# Mutating a nanobody against a bacterial DUF4123 domain-containing protein

Target sequence: MLFPMPLERMLDAQGRPYFLWDNDLTLEQFLERLRDPDPVVRGYCTAKLLRQARPDDALQFVTFAEIDALWPFIDRHLGREREFWTWLLARWRSLRRVAG

Starting nanobody, numbered sequentially along the chain: DVQLVESGGGLVQPGGSLRLSCAASGRSISGYNMGWFRQAPGKEREFVVAINVFGRTWDAVSLEGRFTISRDNAKNTVYLQINSLRPEDTAVYYCASASSSKFFDDFSTSDFDYWGQGTLVTVSS

This is the structural model for those sequences.
Amino acid sequence: MLFPMPLERMLDAQGRPYFLWDNDLTLEQFLERLRDPDPVVRGYCTAKLLRQARPDDALQFVTFAEIDALWPFIDRHLGREREFWTWLLARWRSLRRVAG
Amino acid sequence: DVQLVESGGGLVQPGGSLRLSCAASGRSISGYNMGWFRQAPGKEREFVVAINVFGRTWDAVSLEGRFTISRDNAKNTVYLQINSLRPEDTAVYYCASASSSKFFDDFSTSDFDYWGQGTLVTVSS
């Protein structure tokens, strides 16, 4: 179960997500980038989300399957958060195995 | 505790467009993630599109971007826009909802808690 922030706490007065403090992007612009056909663009945006948002908030915007599929484009941008997300993905992969 | 009623289905020609509505009652949809599924004759119910409380959308890759979900929280309504209709789009279309505390996993029916009764879309051949 996730405990994400409500929408009014997710965004500032200009409609910018709190985790994009270093960009001039609205929520709508960010969502467009998450669906960009270029995996370099999607990976960079996803990495910023994973690095700068609370994990419960990040998982409202991307699924584990999406993170897994984009991993080659994400991991180099995660900085200090790489170890946490690598560990969490490994747990998610383990939980999907039938023999568990 | 949310009730969902789909409408807007009917007979359409190939290549046409159709907009389905899902009117919610009992609770505001602002706290719910929403989705559309469909079930063609002889097939299992399949994922079409979803939208979360923040407006992020997902669509089934096999549908080639022809299906778009939107929400209007003020009208307590979710929409499905279907473009470039094909005979294989003939199905009963279902609206579904889930608590925003629940993240989407694989977009299976288990990701959703409440379901409408469906609206039939028939695409003539």

All structures and binding outcomes here come from computed predictions, not from measurements.

## F54L and D59E

What happens when F54L and D59E are made together in CDR2?

Predicted affinity falls sharply. The binder's Phe54 rests against the target's Leu7, Met10, Gln60 and Phe61, whereas leucine keeps only Leu7 and Phe61. The longer Glu59 loses the salt bridge that Asp59 makes with target Arg35. Either loss could be responsible.

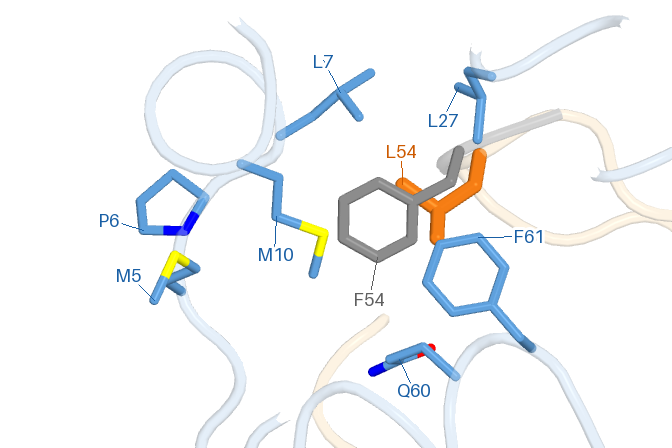
F54L beside target Leu7, Met10, Gln60 and Phe61, with the old side chain gray, the new one orange and target residues blue. Here and below, any dashes link polar atoms that lie close in one sampled model; only those that persist from model to model count as bonds in the text.

## D59G and F107Y

How does D59G fare alongside F107Y in CDR3?

This mutant ranks lower than the parent sequence. Glycine cannot form the salt bridge to target Arg35, and Tyr107 only grazes target Thr63, where phenylalanine sat snugly. Backbone hydrogen bonds from binder Thr57 and Ser100 also disappear.

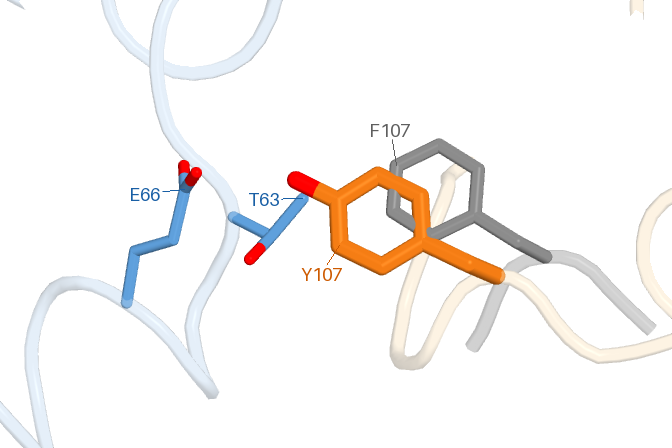
F107Y with target Thr63 and Glu66.

## F54L and D105Q

What if F54L is paired with D105Q in CDR3?

The pair is predicted to be strongly deleterious. Leu54 loses target Met10, while Gln105 retains only a faint contact with target Trp92. Since the aspartate also made little contact, the missing ring at 54 is the likelier cause.

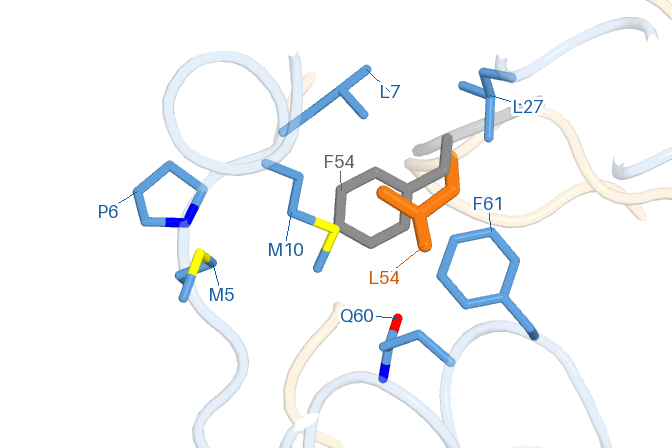
F54L with target Leu7, Met10, Gln60 and Phe61.

## S110D

Does S110D in CDR3 make a difference?

Predicted affinity is essentially unchanged. Neither serine nor aspartate makes steady contact with the target, so the added charge apparently has no partner.

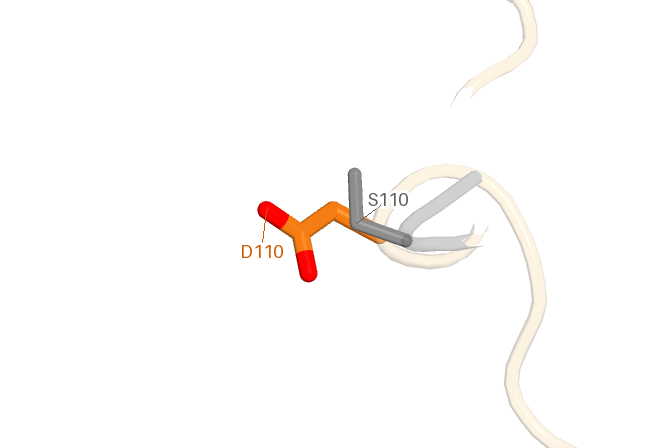
S110D, with no target residue near enough to draw.

## F54L and F107P

What comes of combining F54L with F107P?

The mutant ranks far lower. It gives up the rings that meet the target's Leu7–Met10–Phe61 patch and Thr63, and proline may also distort CDR3. Its placement is too uncertain for new contacts to be read.

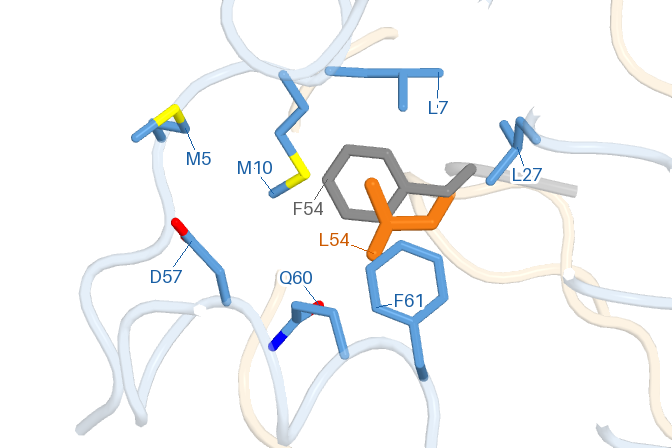
F54L with target Leu7, Met10, Gln60 and Phe61.

## G55V

How does CDR2 respond to G55V?

The mutation is predicted to be neutral. Valine merely brushes target Leu31, as glycine did, suggesting room for a side chain but little for valine to grip.

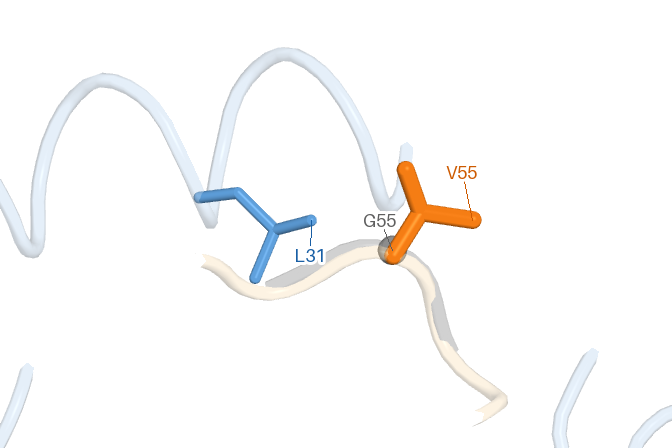
G55V with target Leu31.

## G55F and F103V

What about G55F in CDR2 with F103V in CDR3?

Predicted affinity rises, and this mutant becomes the parent sequence. Phe55 lightly touches target Leu7 as well as Leu31. Val103 keeps target Leu2 and trades Phe64 for Leu59, while binder Phe54 gains target Pro4. A better fit among these nonpolar residues is plausible, but neither mutation can be credited alone.

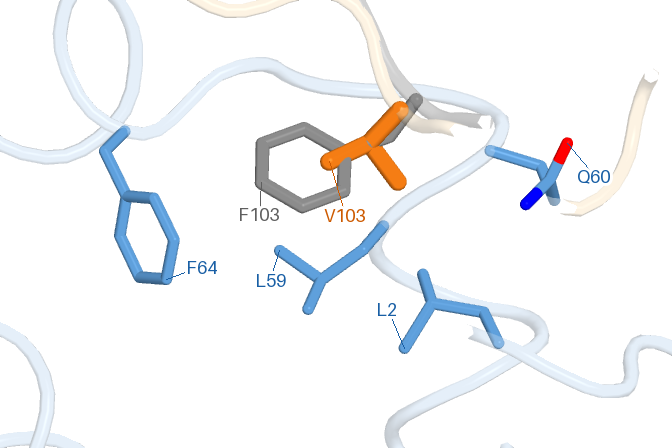
F103V with target Leu2, Leu59, Gln60 and Phe64.

## V103L and D105H

Do V103L and D105H change anything?

The mutant ranks about level with the parent sequence. Leu103 holds target Leu2 but loses Leu59, and His105 drops the hydrogen bond that Asp105 now makes with target Trp92. These contacts may be minor, or offset by a new hydrogen bond from binder Thr57 to target Arg35.

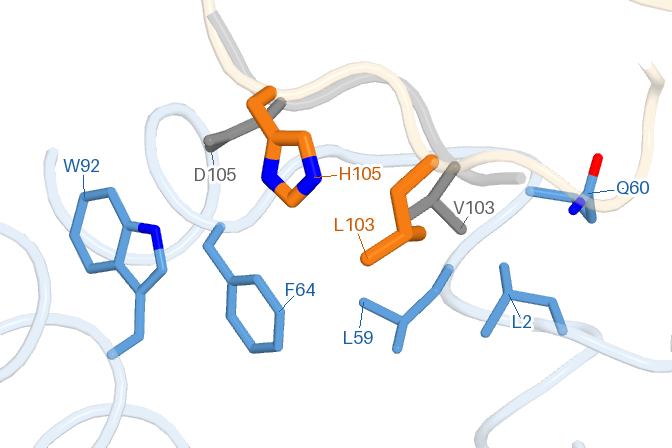
V103L and D105H with target Leu2, Leu59 and Trp92.

## F54M and R56F

What follows from F54M and R56F?

Predicted affinity falls steeply. Met54 keeps most of the ring's contacts, losing target Pro4. Binder Arg56 lies along target Leu31, Leu34 and Phe61, hydrogen-bonds to the Phe61 backbone and forms a salt bridge with Glu66. Phenylalanine preserves some packing but neither polar link, and binder Asp59 loses its salt bridge too. Those polar losses probably contribute.

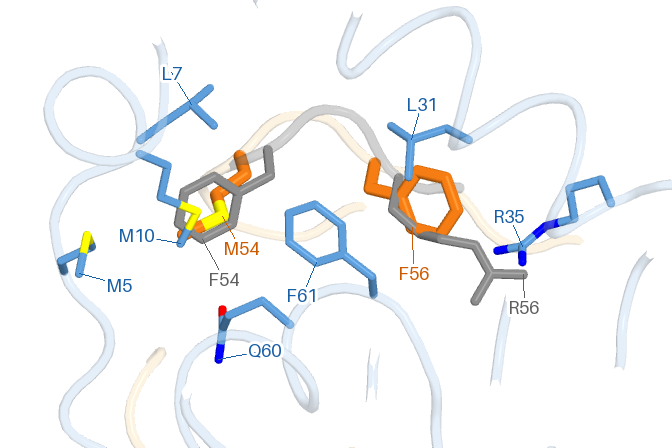
F54M and R56F with target Leu7, Met10, Leu31, Arg35 and Phe61.

## T57K and D59Y

How do T57K and D59Y fare in CDR2?

Together they are predicted to be highly deleterious. Both positions let go of target Arg35, losing a backbone hydrogen bond and a salt bridge. Lys57 instead skims target Gly100, and Tyr59 makes a backbone hydrogen bond with target Ala99. Removing an acid and adding a base plausibly suits the arginine poorly.

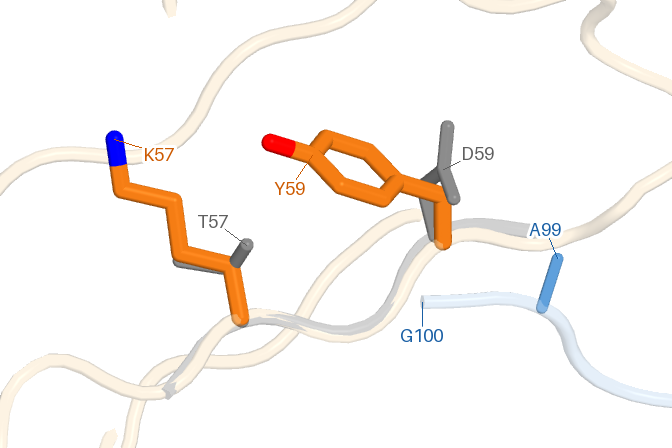
T57K and D59Y with target Ala99 and Gly100, the old binder overlaid on the new pose.

## W58Y and V103P

What is the effect of W58Y with V103P?

This mutant ranks well below the parent sequence. Like Trp58, tyrosine hydrogen-bonds to target Glu66, but it no longer covers Thr63. Pro103 keeps target Leu2 and loses Leu59. Reduced packing at either site could explain the drop.

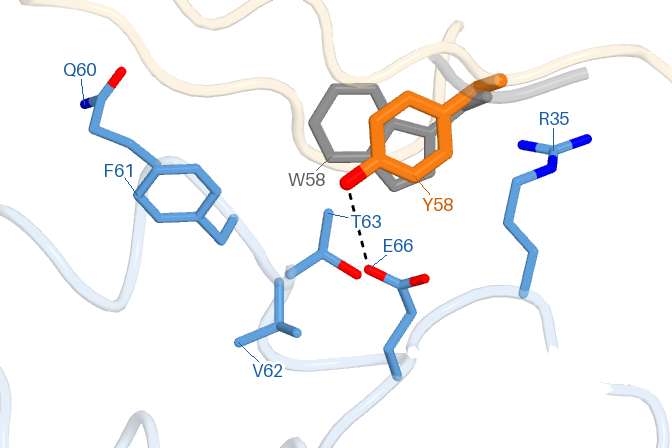
W58Y with target Thr63 and Glu66.

## W58T

What does W58T do alone?

Predicted affinity falls a long way. The complex cannot be modelled reliably, so threonine's contacts are unknown. It is probably too small to replace an indole that both covers target Thr63 and hydrogen-bonds to Glu66.

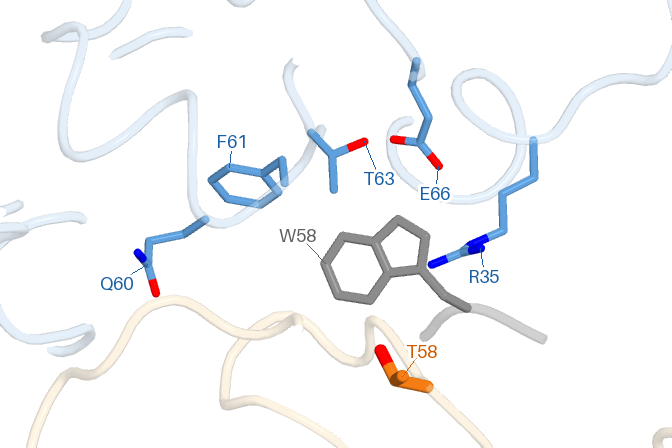
W58T with target Thr63 and Glu66.

## N52Y and F54W

How does CDR2 take N52Y and F54W?

The mutant ranks much lower, with no dependable binding position. Binder Asn52 had hydrogen-bonded to the backbone of target Gln60, which Phe54 also contacts. Enlarging both may crowd the site, though that remains a guess.

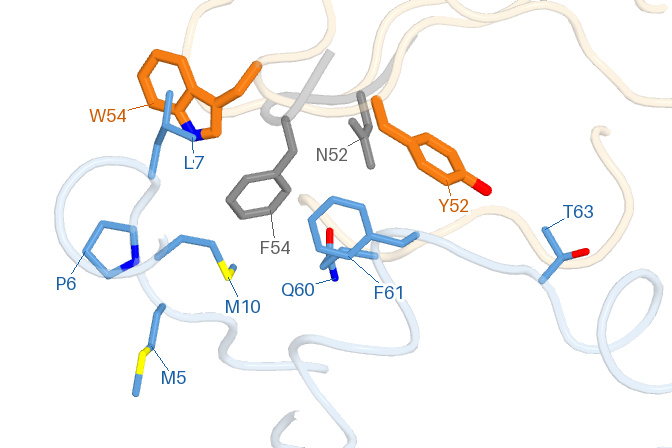
N52Y and F54W overlaid on the earlier pose, with target Leu7, Met10, Gln60 and Phe61.

## F54Y

What does F54Y do alone?

It is predicted to be beneficial and joins the parent sequence. Tyrosine loses target Pro4 but keeps Leu7, Met10, Gln60 and Phe61, and adds a hydrogen bond to the Met5 backbone. Binder Phe55 also settles against target Leu7. The hydroxyl seems to add a polar anchor while the ring keeps its place.

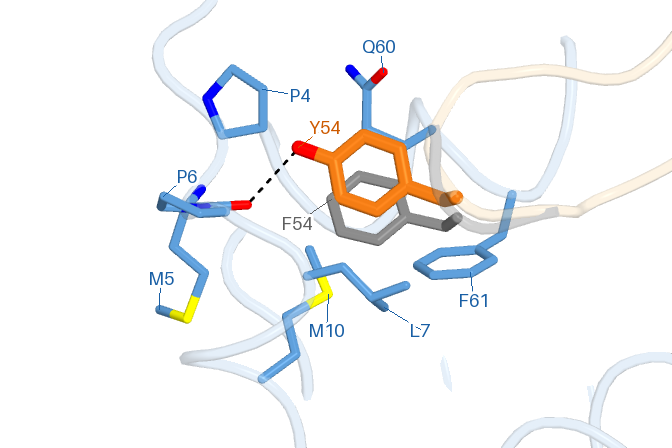
F54Y with target Met5, Leu7, Met10, Gln60 and Phe61.

## Y54R

Where does Y54R leave the design?

Predicted affinity falls. Arginine keeps tyrosine's contacts, including the bond to target Met5, and adds packing with Pro4 and a hydrogen bond to Gln60. The contacts therefore do not explain the result, though placing a flexible, charged chain in a nonpolar patch may be costly.

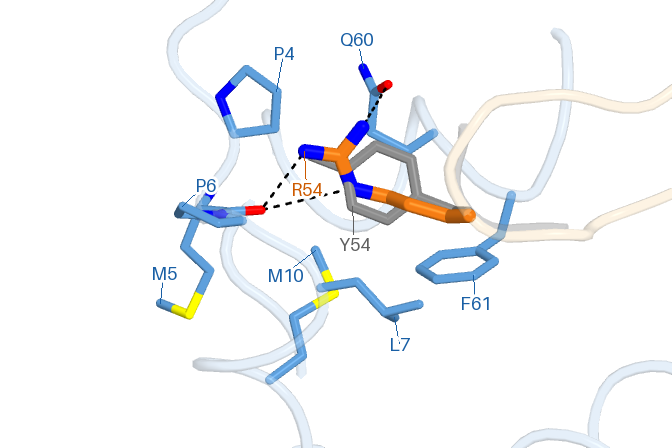
Y54R with target Pro4, Met5, Leu7, Met10, Gln60 and Phe61.

## W58H and D105L

What happens with W58H and D105L?

The pair is predicted to be strongly deleterious. His58 keeps the hydrogen bond to target Glu66 but loses Thr63, as tyrosine did. Position 105 makes only glancing contact before and after, so the smaller ring at 58 is the likelier cause.

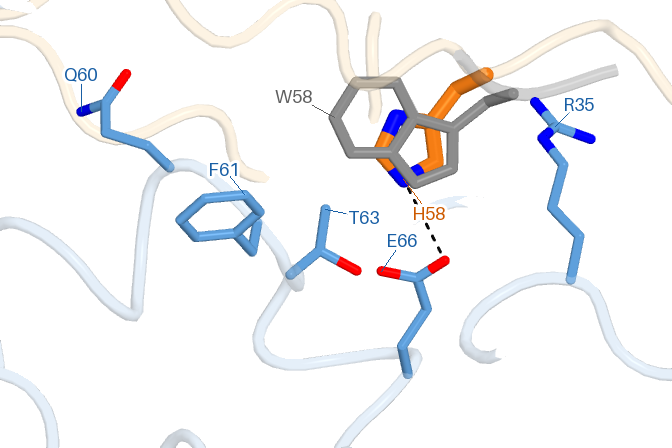
W58H with target Thr63 and Glu66.

## T57W and V103L

What does T57W do together with V103L?

The mutant ranks higher and becomes the parent sequence. Trp57 keeps the backbone hydrogen bond to target Arg35 and replaces threonine's other bond with packing against that arginine, a natural partner for an aromatic ring. Leu103 reaches target Leu59 as well as Leu2, where valine had come to hold only Leu2. V103L was predicted neutral alongside D105H, which hints at Trp57 without isolating it.

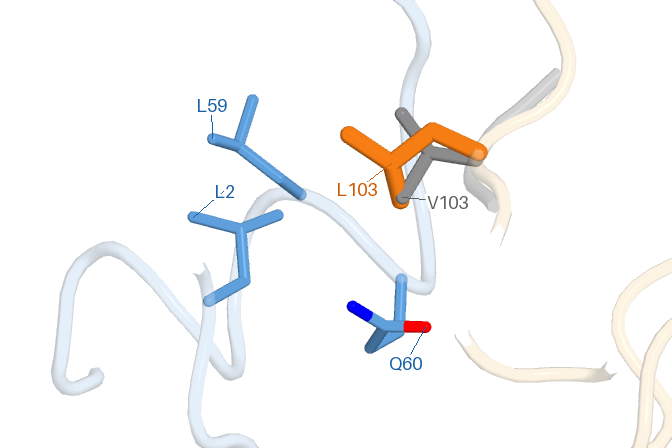
V103L with target Leu2, Leu59 and Gln60.

## Which design ranks highest?

The best design carries F54Y, G55F, T57W and F103L relative to the start. Its predicted affinity is far higher, and its interface is modelled with confidence.

Final sequence: DVQLVESGGGLVQPGGSLRLSCAASGRSISGYNMGWFRQAPGKEREFVVAINVYFRWWDAVSLEGRFTISRDNAKNTVYLQINSLRPEDTAVYYCASASSSKLFDDFSTSDFDYWGQGTLVTVSS

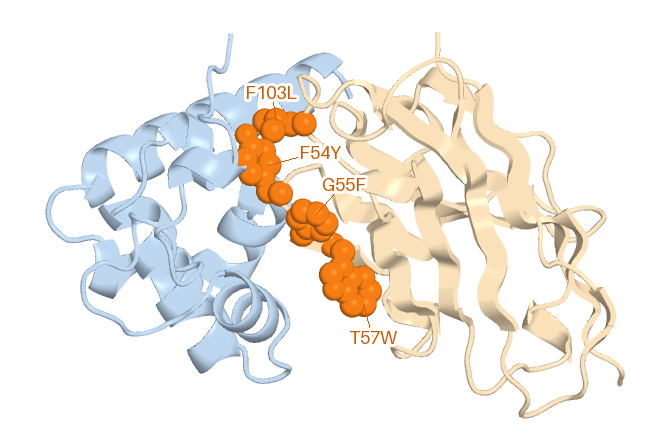
The final complex, with the target pale blue, the binder pale orange and the mutated side chains as orange spheres.

## What does this target want from a binder?

The predictions favor an interface carried mainly by CDR2. Binder position 54 does best with tyrosine, whose ring meets the target's Leu7–Met10–Phe61 patch and whose hydroxyl can reach the Met5 backbone. Position 58 prefers tryptophan, spanning target Thr63 and Glu66. Evidence from paired mutations supports keeping Asn52 for the target's Gln60 backbone, Arg56 for its Glu66 and Asp59 for its Arg35.

Around that core, the best-ranked design places aromatic rings at 55 and 57, against target Leu7 and Arg35. In CDR3, it has leucine at 103 for target Leu2 and Leu59, and phenylalanine at 107 for Thr63. Binder Asp105 ends in a salt bridge with target Arg96, but its contacts vary and it seems less important.

The predictions argue against smaller residues at 58, non-aromatic residues at 54, enlarging 52 and 54 together, and removing the charges at 56 or 59. Mutants with proline at 103 or 107 also rank poorly, though each carries another mutation.